Redesigning an antibody Fv against macrophage migration inhibitory factor

Our target is a bacterial macrophage migration inhibitory factor (MIF): MPYIEVKLAKQASRKQERILTEKLGEAITSVPGKTAAGLMVSISSDEHIYKGGEFLEYGAYVNVVFKTGVTRADCEKFNEAIFTIMEEDLKVPKENVYTTFQYCDDFGVQGKFL

We start from this Fv, with each chain numbered sequentially: VH: QVQLQESGPGLVKPSETLSLTCTVSGFSNSEDQDHWVRQAPGKGLEWLGVIDDRALTAYNTPFTSRLTISVDTSKNQFSLKLSSVTAADTAVYYCARDNHLGLDHWGQGTLVTVSS VL: EIVLTQSPDFQSVTPKEKVTITCRASQSIMSLLHWYQQKPDQSPKLLIKHASQSASGIPSRFSGSGSGTDFTLTINSLEAEDAATYYCQQTYSEEDTFGQGTKLEIK

Predicted starting complex, target first:
Amino acid sequence: MPYIEVKLAKQASRKQERILTEKLGEAITSVPGKTAAGLMVSISSDEHIYKGGEFLEYGAYVNVVFKTGVTRADCEKFNEAIFTIMEEDLKVPKENVYTTFQYCDDFGVQGKFL
Amino acid sequence: QVQLQESGPGLVKPSETLSLTCTVSGFSNSEDQDHWVRQAPGKGLEWLGVIDDRALTAYNTPFTSRLTISVDTSKNQFSLKLSSVTAADTAVYYCARDNHLGLDHWGQGTLVTVSS
Amino acid sequence: EIVLTQSPDFQSVTPKEKVTITCRASQSIMSLLHWYQQKPDQSPKLLIKHASQSASGIPSRFSGSGSGTDFTLTINSLEAEDAATYYCQQTYSEEDTFGQGTKLEIK
């Protein structure tokens, strides 16, 4: 049930998208109660991303949405994985990546309100 | 079912350009990726590169100066050009399709011999 | 470059026996490792994807395991038709690599 939204300045190839989603799916398993099968990832490319007023050729925003109950330590570990994937596979320097973590009490999954 | 078929000359002279086309027929997912892989006689598989429906490519590093992969989506074809060939480029050339993980569809392969 | 090293290079095997082939990666590749079978004069055929998932139509005697750097392909009851060369492949990086191959032949 975790949801991840990835916004990329530069269009990713299909191979890059597959690598990203597979590595996020394996990394999320380190968070108690999360599985690759339960992870949803949305990817948008060609985003106009500005930092300090300057257009980024390589830039990313990643928003991670968890149901409440995830520890800060698990989020810090998962955040390290996100920055590694963005730099290694998507060629986005860590200074051009922002991440946010949102915690929701209410989550709709498989037609049910949790 | 998806079918891939390589076509092109079987004999190429040294220093010339090897040029092959792969024609894809049957059902396919538009997010699939198309690869070239070769195999020298008696040797293992060597990945050459990949192209997607956005015409974005990745190449095996030793080949980056000589290799061009292109796609013609209107004909369901993708192509390989390898310039400045030598006898070391003699191989069976395969086209293959990646359906998200692994190469699950392969052409029959075509032998290209580099000889004067 | 991620190097995949297979072991053994060659193995002569008896039908009905259990066969194990290994693939070792030069760095962790998570589970992004796939196995192929190539019979003489034929194209490669995908057997196992994502380290352990059987491809469509693959006999149940083939199984895969491992993650990180050490991976195994197992044939639980070898059949004569399984005489072939087997390759591992990584898709952890944008540039794919194959192992050098393991040839199985029937005694």
């Amino acid at each position: 049930m975790p949801y991840i939204e990835v916004k990329l300045a530069k269009q990713a190839s299909r191979k890059q998208e597959r690598i990203l989603t597979e590595k996020l799916g394996e990394a999320i398993t380190s968070v108690p109660g999360k599985t690759a099968a339960g992870l949803m990832v949305s990817i948008s490319s060609d985003e106009h991303i500005y930092k300090g007023g300057e257009f980024l050729e390589y830039g990313a925003y990643v928003n991670v949405v968890f149901k409440t109950g995830v520890t800060r330590a698990d989020c810090e570990k998962f955040n390290e994985a996100i920055f590694t994937i963005m730099e290694e596979d998507l060629k986005v320097p860590k200074e051009n990546v922002y991440t946010t973590f949102q915690y929701c009490d209410d989550f709709g999954v498989q037609g049910k309100f949790l | 079912q998806v079918q891939l078929q390589e076509s092109g000359p079987g004999l190429v002279k040294p220093s010339e350009t090897l040029s092959l086309t792969c024609t894809v027929s049957g059902f396919s997912n538009s997010e699939d990726q198309d690869h070239w892989v070769r195999q020298a006689p008696g040797k293992g598989l060597e990945w050459l590169g990949v192209i997607d429906d956005r015409a974005l490519t990745a190449y095996n590093t030793p080949f980056t100066s000589r290799l061009t992969i292109s796609v013609d989506t209107s004909k369901n074809q993708f192509s390989l050009k390898l310039s400045s060939v030598t006898a070391a480029d003699t191989a069976v050339y395969y086209c293959a399709r990646d359906n998200h993980l692994g190469l699950d569809h392969w052409g029959q392969g075509t032998l290209v011999t580099v000889s004067s | 470059e991620i190097v995949l090293t297979q072991s053994p290079d060659f193995q002569s095997v008896t039908p009905k026996e259990k066969v194990t082939i290994t693939c070792r990666a030069s760095q962790s590749i998570m589970s992004l490792l796939h196995w192929y079978q190539q019979k003489p004069d034929q194209s490669p055929k995908l057997l196992i994807k994502h380290a352990s998932q059987s491809a469509s139509g693959i006999p149940s005697r083939f199984s895969g395991s491992g993650s990180g750097t050490d991976f195994t392909l197992t044939i639980n009851s070898l059949e004569a038709e399984d005489a072939a060369t087997y390759y591992c492949q990584q898709t952890y990086s944008e540039e794919d690599t194959f192992g050098q191959g393991t040839k199985l032949e029937i005694k």

Every structure and outcome here comes from computer prediction, not from an assay.

Let's begin with heavy E31R, a charge reversal in CDR-H1, where the glutamate rests against the target's R14. The mutant is predicted to bind worse, so the starting design remains our baseline. The arginine finds no lasting partner, the antibody shifts, and heavy Q33 and D52 lose their hydrogen bonds to the target's backbone. That rearrangement may matter more than the charge itself.

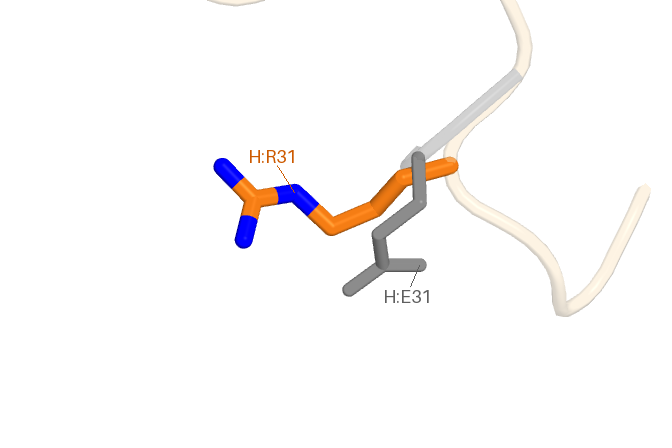
Heavy E31R, with the old binder laid onto the new pose, the old side chain gray and the new one orange; target residues, blue in the close-ups, are too distant to draw here. Each close-up shows one of several predicted models, with close polar atoms joined by dashes; the text counts only contacts that most of the models share.

Nearby, heavy Q33N shortens a glutamine that touches target R14 and K15 and hydrogen-bonds to the K15 backbone. This is a predicted gain, and it becomes the baseline. Asparagine keeps those contacts, while heavy V50 and L101 now reach target K15, and L101 also meets target I19. The shorter side chain probably lets its neighbours close in around the lysine.

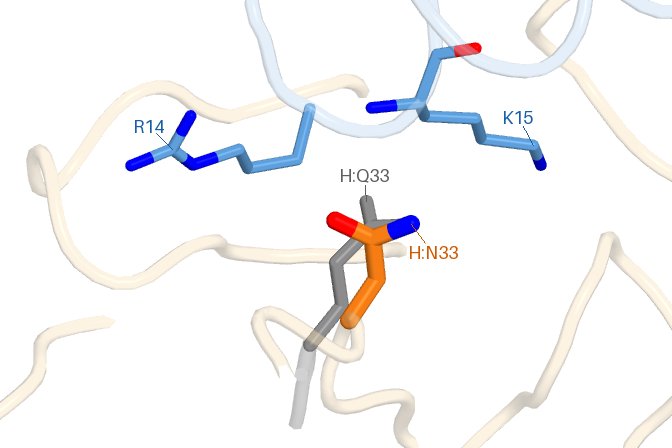
Heavy Q33N beside target R14 and K15.

Over in CDR-L1, light M30I replaces a methionine lying across target K23 and E26. It is predicted to weaken binding sharply, and we keep methionine. Isoleucine touches target E22 and K23 but misses E26, and the backbone of light S31 loses its hydrogen bond to that glutamate. Both side chains are hydrophobic, so the likely difference is shape: methionine is long and flexible, whereas isoleucine branches close to the backbone.

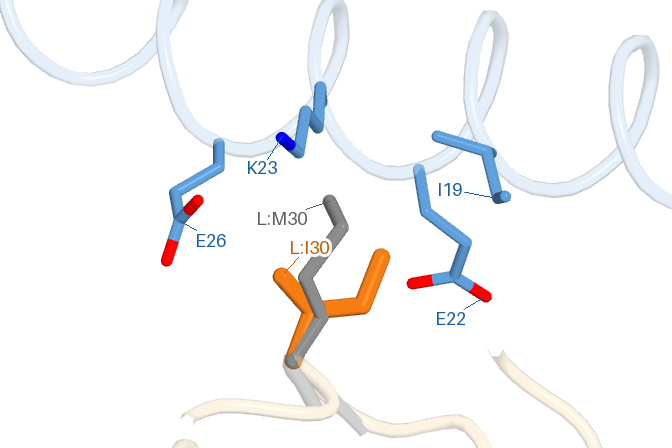
Light M30I with target I19, E22, K23 and E26, the old binder laid onto the new pose.

Heavy D52Q takes us to CDR-H2, where the aspartate sits against target R14 and hydrogen-bonds to its backbone. The result is a large predicted loss, so aspartate stays. The mutant cannot be placed reliably on the target, which leaves no new contacts to read. Glutamine is longer and uncharged, and either difference could spoil a close fit beside the arginine.

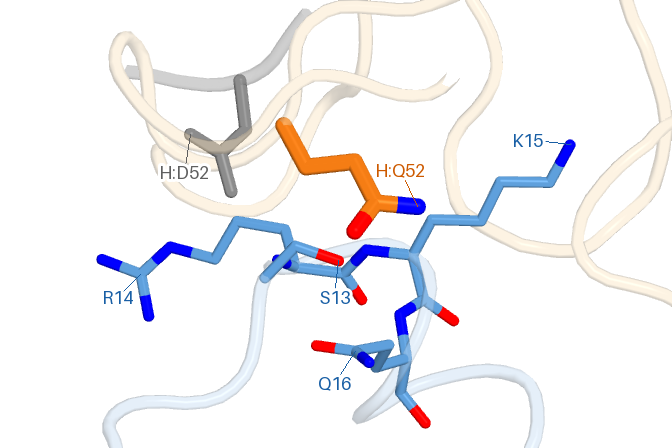
Heavy D52Q laid onto the earlier design's pose, with target S13, R14, K15 and Q16.

In CDR-H3, heavy L101F puts an aromatic ring in place of a leucine nestled among target K15, R18, I19 and E22. This replacement is expected to reduce affinity, and we set it aside. Phenylalanine makes no consistent contact, and heavy N33 and V50 stop packing against target K15. New interactions elsewhere, including a salt bridge from heavy D98 to target R18, do not compensate. The ring is plausibly too bulky for this patch of helix.

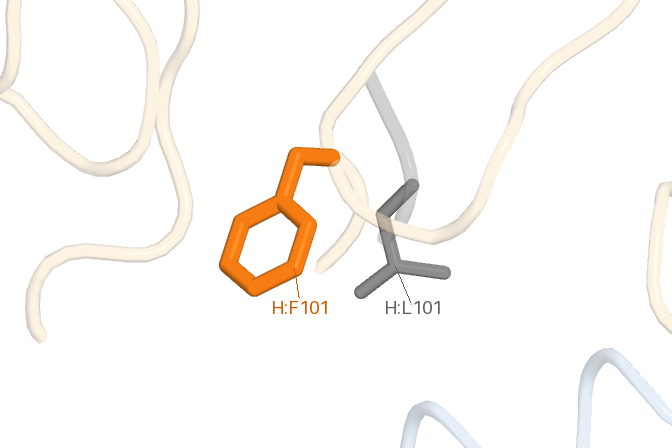
Heavy L101F, with the old binder laid onto the new pose and no target residue near enough to draw.

Back in CDR-H1, heavy N33S trims the asparagine that touches target R14 and K15 and bonds to the K15 backbone. Predicted binding is about the same, and the baseline keeps asparagine. Serine only grazes those residues, and a hydrogen bond from light Y92 to target E88 disappears as one from light H50 to target E22 appears. This suggests that being small matters more here than the particular contacts asparagine makes.

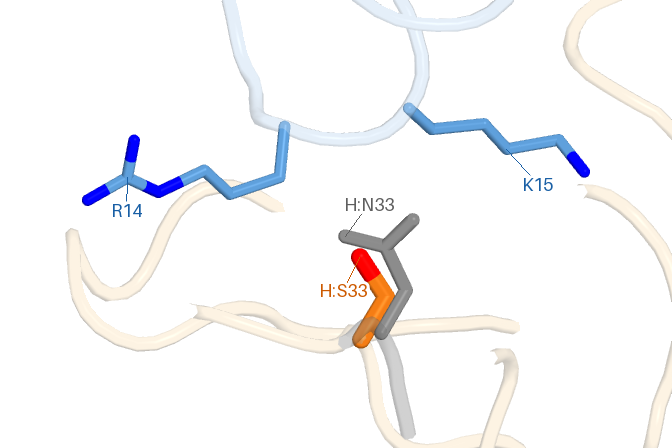
Heavy N33S beside target R14 and K15.

Now consider light Y92M, in CDR-L3. The tyrosine leans on target K23, makes a backbone hydrogen bond with it, and also hydrogen-bonds to target E88. Methionine is predicted to diminish binding, so tyrosine remains. The K23 contacts survive, but the E88 bond goes, as does the contact of heavy V50 with target K15. The previous mutant lost both without an evident penalty, so the contacts do not fully explain this result.

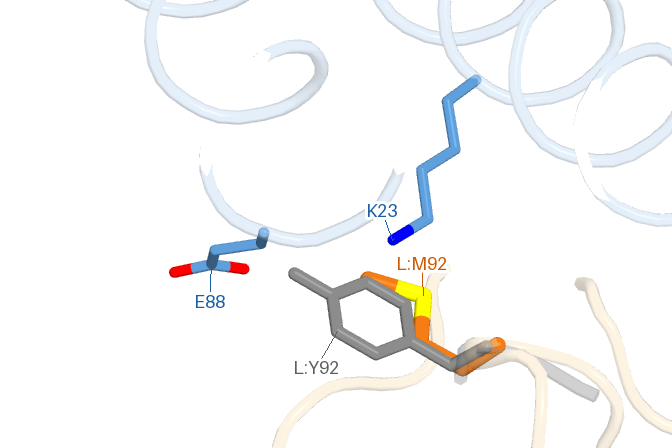
Light Y92M with target K23 and E88.

In the same loop, light E94I swaps a charged side chain for a hydrophobic one. The glutamate touches target Q16, and its backbone hydrogen-bonds to target K15. This mutant is predicted to bind better, and we carry it forward as the baseline. Isoleucine keeps the backbone bond and settles against target K15, Q16 and I19, while heavy H35 also meets K15. It probably suits the nonpolar surface formed by I19 and the lysine's carbon chain.

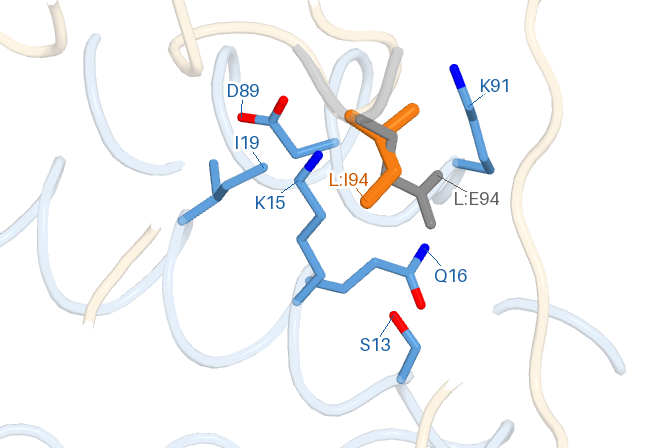
Light E94I among target S13, K15, Q16, I19, D89 and K91.

On this baseline we revisit heavy E31R, and the glutamate being replaced now forms a salt bridge with target R18. Expected affinity is essentially unchanged, and we retain glutamate. The arginine just brushes target R14, while heavy R54 picks up a contact with target Q11. The salt bridge therefore looks dispensable, and we see that the same replacement can fare differently in different backgrounds.

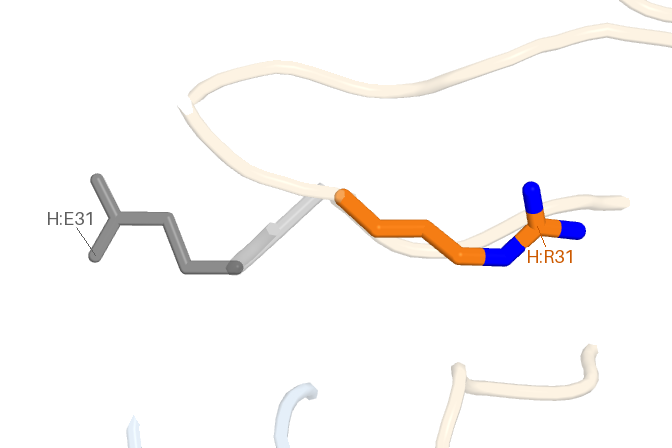
Heavy E31R on this baseline, with the old binder laid onto the new pose and no target residue within drawing distance.

Heavy D52E keeps the negative charge and adds one carbon to the aspartate that contacts target R14 and bonds to its backbone. It is expected to reduce affinity greatly, so the baseline stands. As with glutamine, no dependable bound arrangement emerges. Since preserving the charge does not help, the likely requirement is length: a backbone partner has little freedom to make way for a longer side chain.

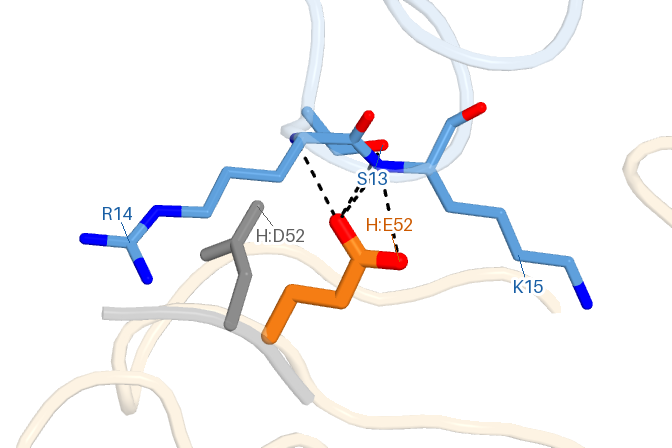
Heavy D52E with target S13, R14 and K15.

Next is heavy H100Q, in CDR-H3, where histidine lies against target R18 and hydrogen-bonds to it. The prediction is neutral, and histidine stays. Glutamine makes only glancing contact with target R18 and E22, and heavy E31 loses its salt bridge to R18. Apparently these polar links to the target's R18 contribute little.

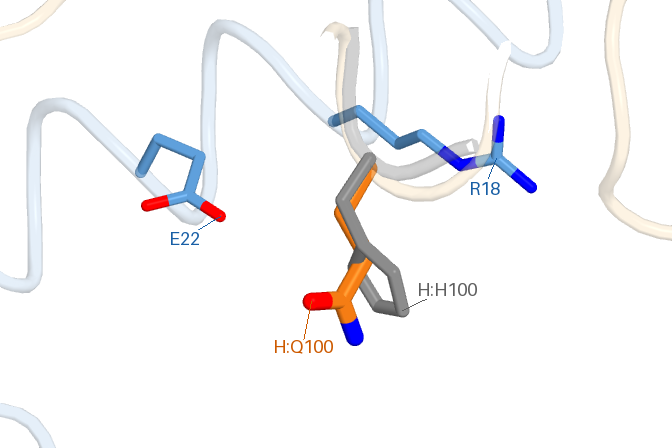
Heavy H100Q beside target R18 and E22.

Light Y92W enlarges the aromatic ring in CDR-L3. In the current baseline, the tyrosine's contacts are its packing and backbone hydrogen bond with target K23. Here we get a predicted loss, and again keep tyrosine. Tryptophan preserves both interactions, though heavy H35 loses touch with target K15. The local contacts offer no explanation, but the larger ring may disturb the fit nearby.

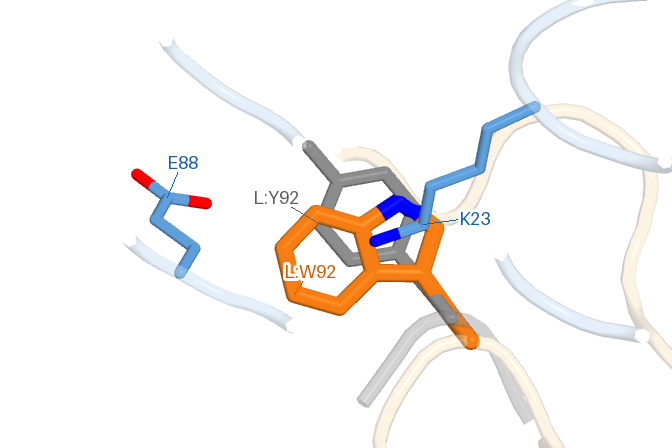
Light Y92W with target K23 and E88.

Heavy R54Y changes a CDR-H2 arginine with mixed surroundings. It forms a salt bridge with target E17 and a hydrogen bond to the target's A12 backbone, but also presses against the like-charged target R14. The replacement is predicted to weaken binding and is not kept. Tyrosine contacts target Q11 and R14 and hydrogen-bonds to R14, while the A12 and E17 links vanish and heavy H35 and V50 leave target K15. Those losses seem to outweigh any relief from charge repulsion.

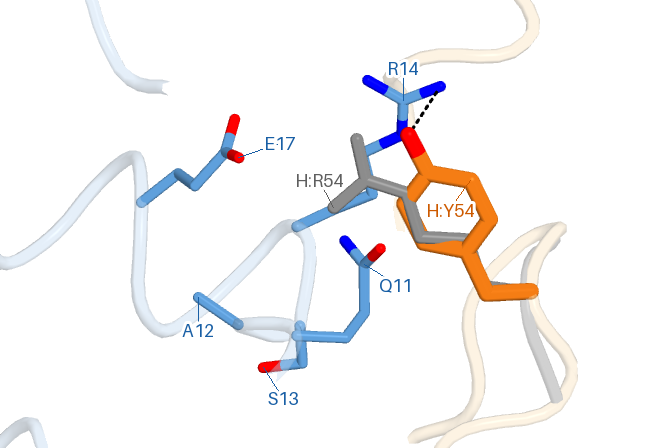
Heavy R54Y among target Q11, A12, S13, R14 and E17.

Heavy R54G removes that same side chain, which reaches target A12, R14 and E17. This mutant is predicted to bind far worse, so arginine stays. Glycine has no stable contact with the target, and the salt bridge from heavy E31 to target R18 goes too. Tyrosine presumably recovered part of the arginine's contribution, whereas glycine leaves a gap and may loosen the loop.

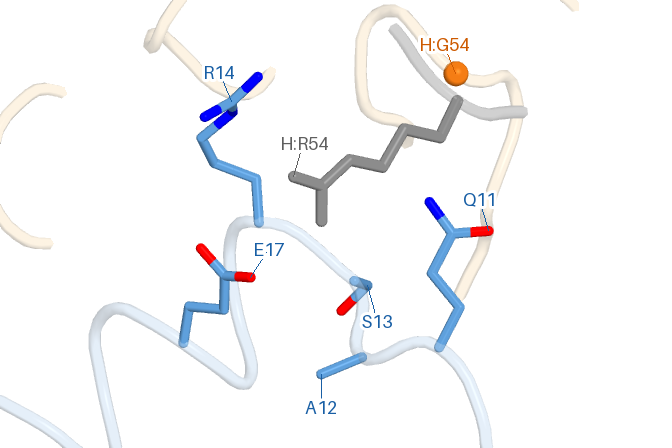
Heavy R54G among target Q11, A12, S13, R14 and E17.

Heavy L101I moves the branch point of the CDR-H3 leucine, which now rests on target K15, R18 and I19. It is predicted to diminish binding, and we keep leucine. Isoleucine only skims target R18 and E22, and heavy H35 and V50 lose contact with target K15, although heavy D98 and H100 gain polar links to R18. Taken with phenylalanine, this suggests that the site depends on leucine's shape as well as its hydrophobicity.

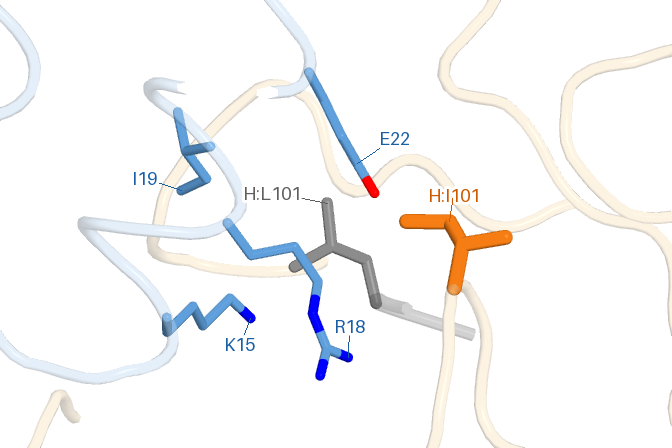
Heavy L101I with target K15, R18, I19 and E22.

The best design overall is thus heavy Q33N/light E94I. Its interface is modelled with confidence, and it is predicted to bind far better than the starting Fv.

Here is its sequence: VH: QVQLQESGPGLVKPSETLSLTCTVSGFSNSEDNDHWVRQAPGKGLEWLGVIDDRALTAYNTPFTSRLTISVDTSKNQFSLKLSSVTAADTAVYYCARDNHLGLDHWGQGTLVTVSS VL: EIVLTQSPDFQSVTPKEKVTITCRASQSIMSLLHWYQQKPDQSPKLLIKHASQSASGIPSRFSGSGSGTDFTLTINSLEAEDAATYYCQQTYSIEDTFGQGTKLEIK

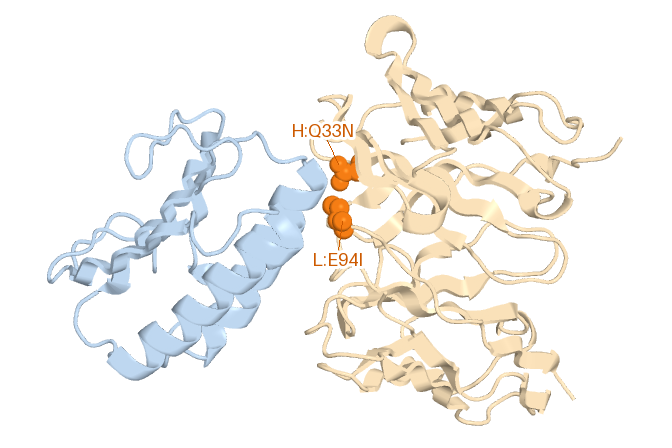
The whole final complex, with the target pale blue, the binder pale orange, and the side chains of heavy Q33N/light E94I as orange spheres.

So what does this target want from a binder? The predictions favor a snug enclosure around target K15 and I19: a short side chain at heavy 33, leucine at heavy 101 and hydrophobic isoleucine at light 94. Heavy H35 and V50 and a salt bridge from light D96 complete it, though those positions are untested. Around target R14, they favor a short aspartate at heavy 52 to bond with the backbone, and arginine at heavy 54 to reach target A12 and E17. Along the helix at target K23 and E26, they favor flexible methionine at light 30 and tyrosine at light 92.

Polar contacts from heavy 31 and 100 to target R18 appear more negotiable, though arginine at heavy 31 brings no predicted benefit. The predictions argue most strongly against lengthening heavy 52, stripping the side chain from heavy 54, or putting branched isoleucine at light 30. Even conservative replacements, such as aspartate to glutamate or leucine to isoleucine, deserve caution on a surface that seems so sensitive to reach and shape.